User: The target is a Nocardia Clp protease N-terminal domain-containing protein: MSERDESTTTITPWVTVSLEKILLAAAEFANEHAYNYLAEEHLLAAVLADPRSFLAWVWPKGEALTLEQLRQVVLDNLPPVQAATVGTDNPVTVTTVRTGPVADELARNS

The starting minibinder is: SKKRIRIVRVLPADGEGGPPPMRLEIIIEQNVDEDSPEQVRGVRLLVRILRLMGLDAEVEDVS

Predicted starting complex, target first:
């Protein structure tokens, strides 16, 4: 029944995948609320909503403030949407570009 | 003004002695009202957070 323990996984993999997903989620949040820009508050809103984020992983258990409560503070204090930006077709865009010999090989074989 | 944040990641190659790792760029394009202190600060803090996480983040004026 016993099984050799595997080495623990490092935190490095979460940074790569989570970063892309969190930035896309933050941009989606900003665009849905007509902000036309991506700022700290939009990143925070996305991170605090993601239970698999780095912050959710490391948040101390002894803190009186929960991540859910912190997210509500962020949402309650978002800057007002400027009327001048509403109706412009100029949303936040997030684009991922992959380059290098591996990326070139994948593009050729697709 | 239109700003571009370019975040560069070099993804590790699998195994030893293999081909060079893939380079990943994440490009954020947005419009910042330079007359809004809240927007300028929020965007500046976003870039600062990315850099504090050890990411290579550069900001460019596009227009």

Where do they meet?

Advisor: The binder's second strand pairs with the target strand spanning Thr93 to Thr99, while its helix lies against target residues Tyr37 to Leu43. All structures and binding effects here are computed, and would need checking by experiment.

User: Binder Ile7 grazes target Leu19 and Leu23, Glu25 pairs with target Val97, and Ile49 contacts target Glu40. After I7F/E25S/I49V, how well does it bind?

Advisor: Probably far less well. No reliable pose emerges, and the substitutions cannot be judged separately. The start remains the working design, which only an improved mutant replaces.

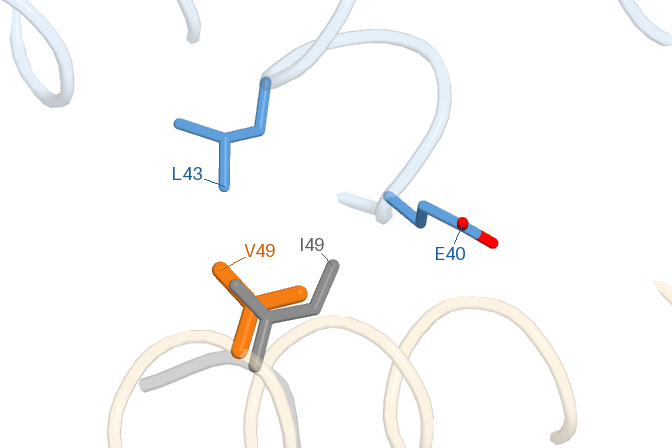
I49V beside target Glu40 and Leu43, with the old side chain gray, the new orange and the target blue. These views use one predicted model apiece and draw its polar contacts as dashes; the text follows the consensus of the predictions, so the two can differ.

User: Binder Asn31 shares a backbone hydrogen bond with target Asn36 and touches Asn90. Say whether N31D raises binding.

Advisor: It doesn't; predicted binding falls sharply, with no dependable complex. Aspartate has nearly the same shape, so its charge or the missing amide may be responsible.

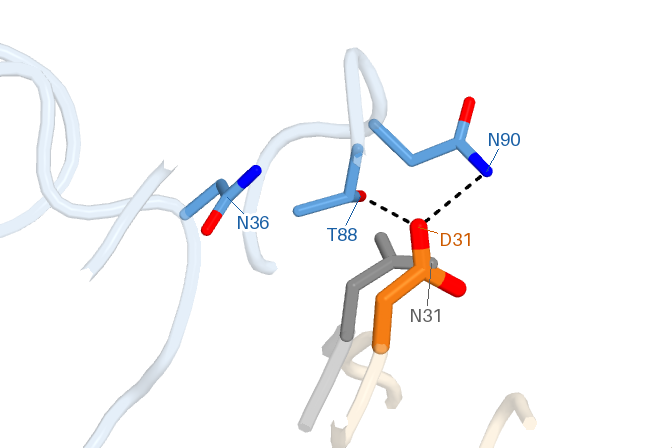
N31D with target Asn36, Thr88 and Asn90.

User: Binder Pro12 and Pro21 lack consistent target contacts. True or false: P12R/P21I binds less well than the working design.

Advisor: False; it is predicted to bind better, and both substitutions are kept. Binder Ile21 packs against target Val102 and bonds to its backbone, while Arg12 makes no lasting contact and Pro20 leaves target Pro101. Replacing proline frees a backbone NH, plausibly extending the strand pairing, though neither substitution is tested alone.

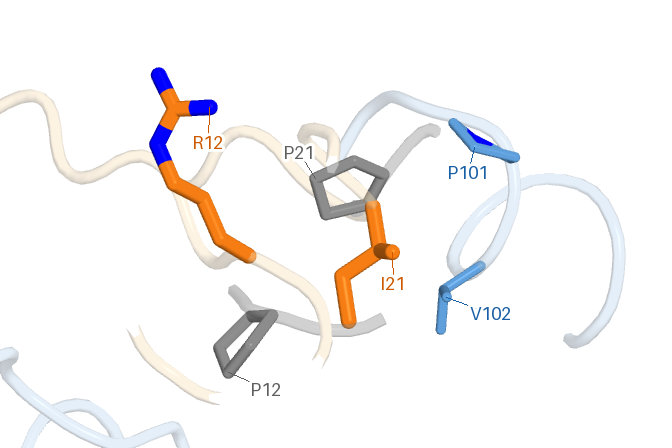
P12R/P21I, with target Pro101 and Val102.

User: Binder Glu16 has no regular partner, and Val43 skims target Tyr37, Leu38 and Ala39. Would E16D/V43F be preferred?

Advisor: No, the working design is predicted to bind far better. Neither new residue adds contacts. Binder Ile28 reaches target Val94, but the backbone bonds to target Asn36 and Glu40 disappear, perhaps because the bulky ring shifts the helix.

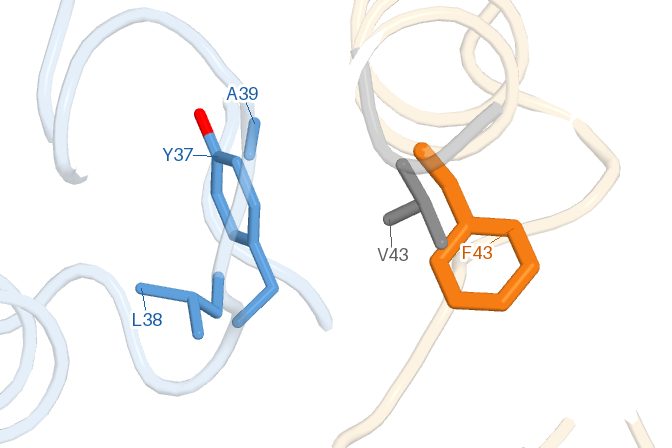
V43F beside target Tyr37, Leu38 and Ala39.

User: Binder Glu38 touches target Pro79, Gly42 bonds to target Glu40's backbone, and Leu55 meets target Leu19. How well does E38R/G42W/L55M bind?

Advisor: Probably less well. Binder Arg38 forms a salt bridge with target Glu41, Trp42 covers target Ala39, Glu40 and Leu43, and Met55 retains target Leu19. However, the backbone bond and some neighboring leucine packing vanish, suggesting that the helix sits less snugly.

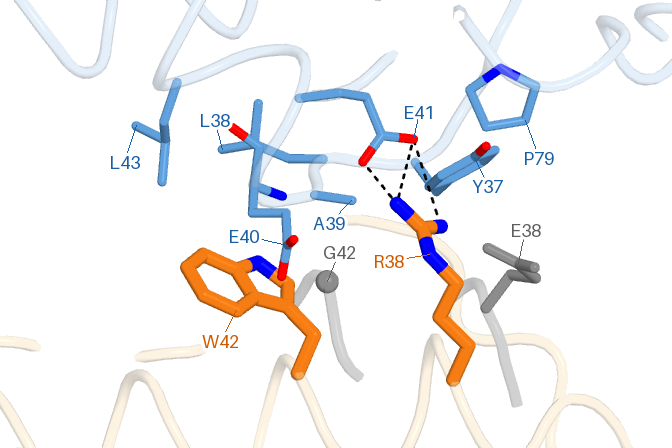
E38R/G42W with target Ala39, Glu40, Glu41, Leu43 and Pro79.

User: Binder Arg9 brushes target Thr16, Arg23 pairs with target Thr99, and Ile28 rests against target Leu23 and Leu38. Does R9N/R23I/I28S raise binding?

Advisor: It doesn't; modelled binding is far weaker, without a convincing pose. Serine may leave those leucines uncovered, although the other substitutions could contribute.

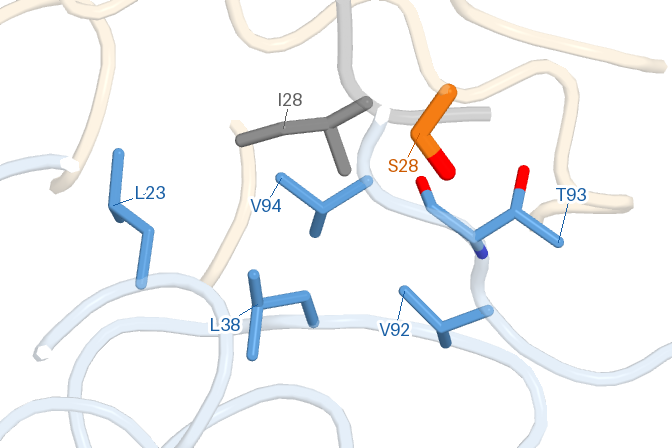
I28S near target Leu23, Leu38 and Val94.

User: Binder Glu16 is unengaged, Met22 contacts target Arg98, Val102 and Ala103, and Ile26 contacts target Leu19, Glu20 and Leu23. True or false: E16H/M22L/I26Q weakens binding.

Advisor: True, greatly in the prediction, which finds no trustworthy arrangement. Placing polar glutamine against leucines is one possible cause.

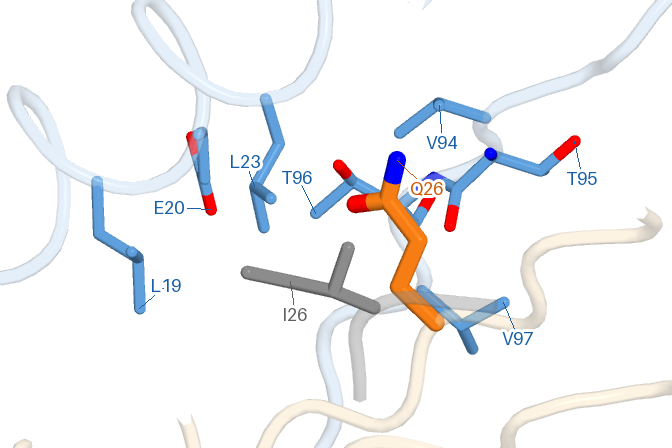
I26Q near target Leu19, Glu20 and Leu23.

User: Would M22F alone, changing that same methionine, be preferred over the working design?

Advisor: No, its expected binding is far worse, and its placement is uncertain. A rigid, wholly nonpolar ring may suit these surroundings poorly, but no contacts are available to confirm that.

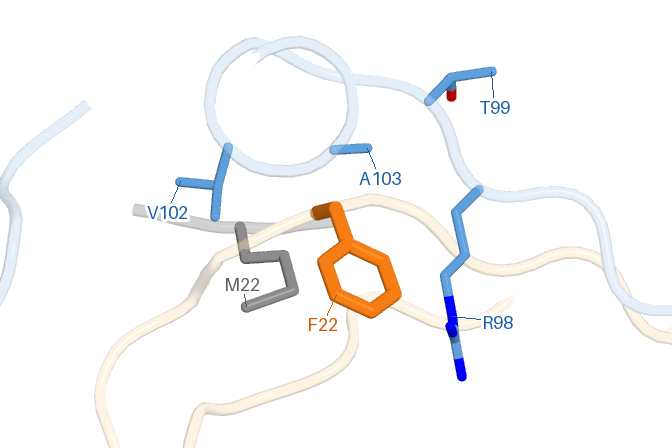
M22F with target Arg98, Val102 and Ala103.

User: Binder Ile49 lies against target Glu40. After I49V alone, how well does it bind?

Advisor: Probably about as well, so isoleucine stays. Valine only grazes target Glu40 and Leu43. This tolerance suggests that I7F, E25S or the combination hurt the first mutant.

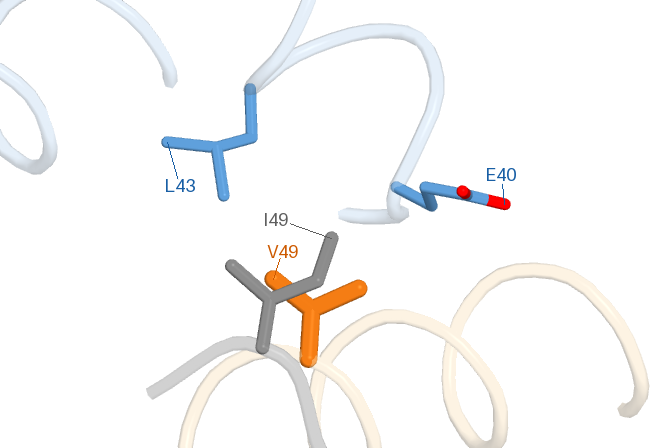
I49V beside target Glu40 and Leu43.

User: Say whether I49L, at that same contact, raises binding.

Advisor: It does in the model, and joins the working design. Binder Leu49 only skims target Glu40 and Leu43, but Leu46 gains packing against target Glu40, while Asn31 loses its bond to target Asn36. Leucine's different branching may help the helix settle.

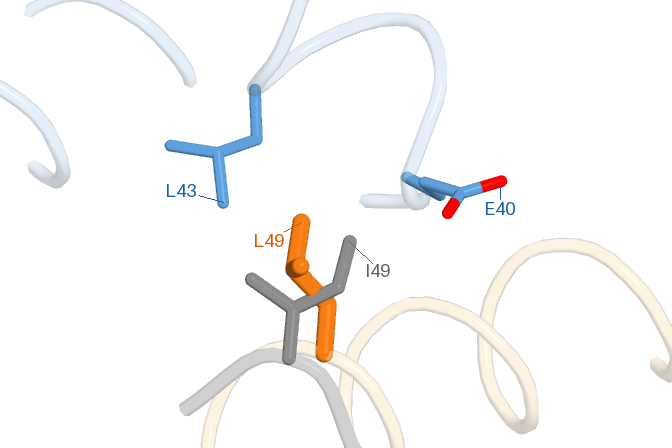
I49L beside target Glu40 and Leu43.

User: Binder Arg9 lightly touches target Thr16 and Leu19. True or false: R9Q binds less well.

Advisor: False; predicted binding is about equal, and arginine stays. Glutamine packs against target Thr16, apparently adding little.

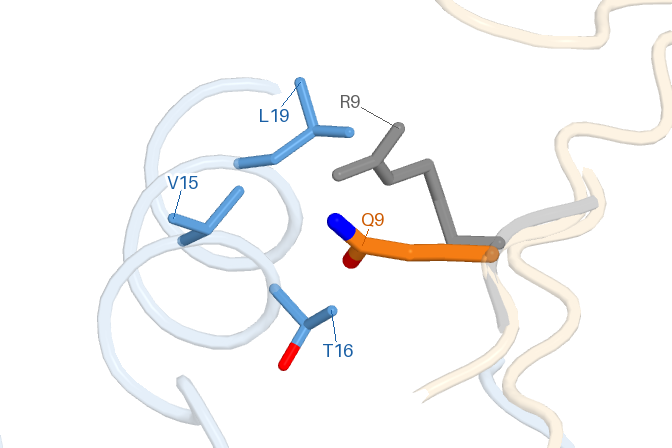
R9Q with target Val15, Thr16 and Leu19.

User: Binder Met22 still meets target Arg98, Val102 and Ala103, Leu24 contacts target Thr16, Thr96 and Arg98, and Glu29 pairs with target Thr93. Would M22Y/L24E/E29D be preferred?

Advisor: Yes, it is predicted to bind better and becomes the working design. Target Arg98 gains a hydrogen bond from binder Tyr22, which preserves methionine's packing, and a salt bridge from binder Glu24. Binder Asp29 keeps the pairing and Asn31 regains its bond, though Gln30 loses some packing. Polar partners for the arginine could explain the contrast with M22F, but no single substitution can be credited.

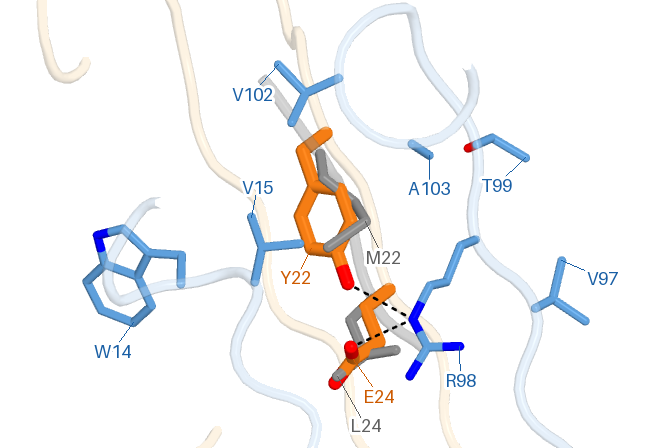
M22Y/L24E around target Arg98, Val102 and Ala103.

User: Binder Ile27 pairs with target Thr95, while Gln30 touches target Tyr37 and hydrogen-bonds to Leu38's backbone. How well does I27T/Q30L bind?

Advisor: Probably far less well. Binder Thr27 maintains the pairing, and Leu30 contacts target Leu38 and Val92, but its side chain cannot hydrogen-bond. That loss may outweigh the new packing, though threonine could also matter.

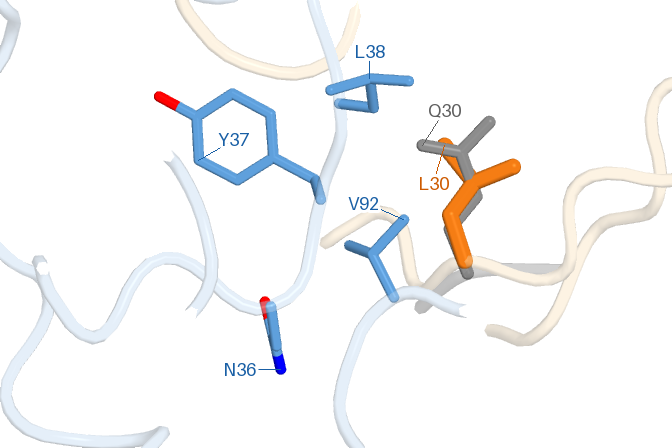
Q30L among target Asn36, Tyr37, Leu38 and Val92.

User: Binder Val10 and Ser36 make no persistent target contacts. Does V10D/S36D raise binding?

Advisor: It doesn't; computed binding is flat, so neither is kept. Binder Asp10 stays unengaged, while Asp36 hydrogen-bonds to target Gln82, perhaps merely replacing bonds to water.

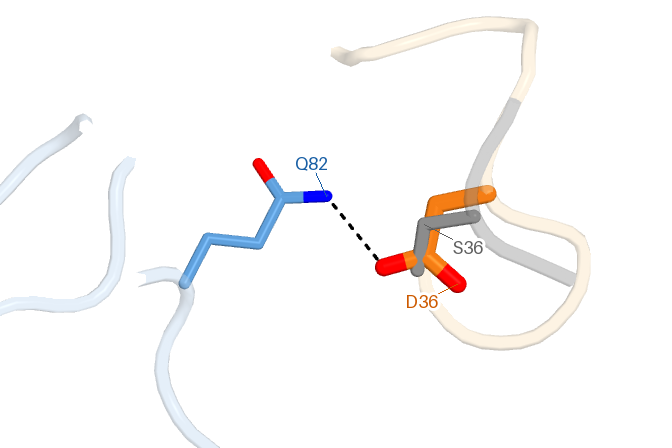
S36D with target Gln82.

User: Binder Gly17 has no stable contact, and Ile27 pairs with target Thr95. True or false: G17E/I27F binds less well.

Advisor: False; it is expected to bind about as well, leaving the working design unchanged. Binder Glu17 finds no partner, and Phe27 keeps the pairing while touching target Val97. The backbone seems to matter most here.

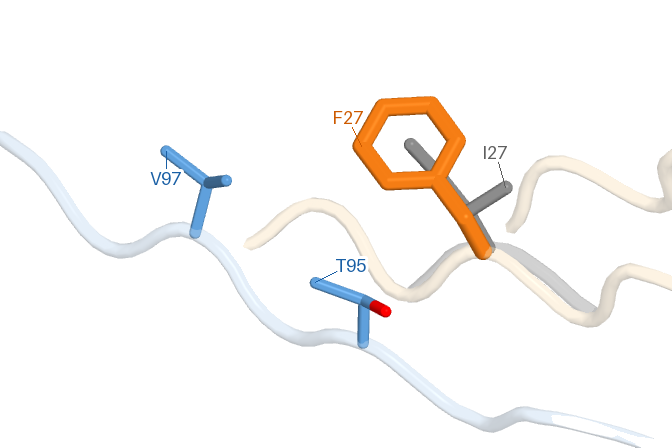
I27F beside target Thr95 and Val97.

User: Binder Ile28 nestles against target Leu23 and Leu38. Would I28F be preferred?

Advisor: No, the working design is predicted to bind far better. The mutant has no credible pose, suggesting that this hydrophobic space cannot accommodate a ring.

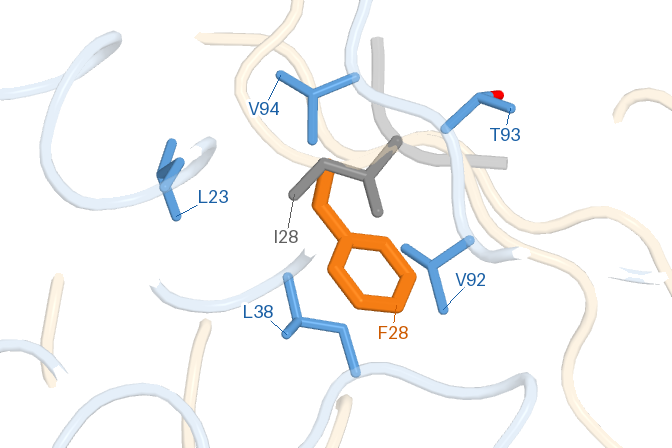
I28F near target Leu23, Leu38 and Val94.

User: Binder Ile27 pairs with target Thr95, and Leu45 leans on target Glu40. After I27Q/L45N, how well does it bind?

Advisor: Probably about as well, so neither is adopted. Both contacts persist, suggesting that neither position requires a hydrophobic side chain.

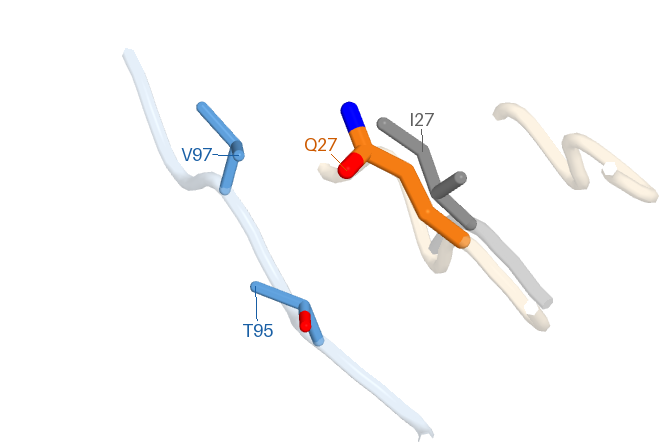
I27Q beside target Thr95 and Val97.

User: Which design is best overall, and what does this target want?

Advisor: P12R/P21I/M22Y/L24E/E29D/I49L has a confidently modelled interface and far better predicted binding than the start: SKKRIRIVRVLRADGEGGPPIYREEIIIDQNVDEDSPEQVRGVRLLVRLLRLMGLDAEVEDVS

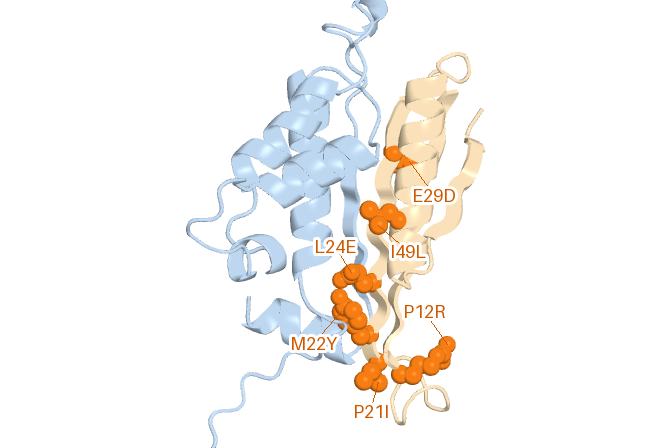
The final complex, with the target pale blue, the binder pale orange and substituted side chains as orange spheres.

The predictions favor a binder strand whose backbone pairs at positions 21, 23, 25, 27 and 29, without proline at 21. Between these, they favor aliphatic Ile26 and Ile28 against the target's leucines, and Tyr22 together with Glu24 as polar partners for target Arg98. Neutral amides suit binder positions 30 and 31, beside the target loop from Asn36 to Leu38. In the binder's helix, they favor small residues at 42 and 43 and leucines at 46 and 49, while side chains at 27 in the strand and 45 in the helix can vary.

They argue against the single substitutions M22F, I28F and N31D. Less certainly, because these come in combinations, they disfavor polar residues at binder positions 26 and 28, leucine at 30, and aromatic rings at 42 and 43. Extra contacts alone do not ensure better predicted binding, especially when existing hydrogen bonds to the target's backbone are lost.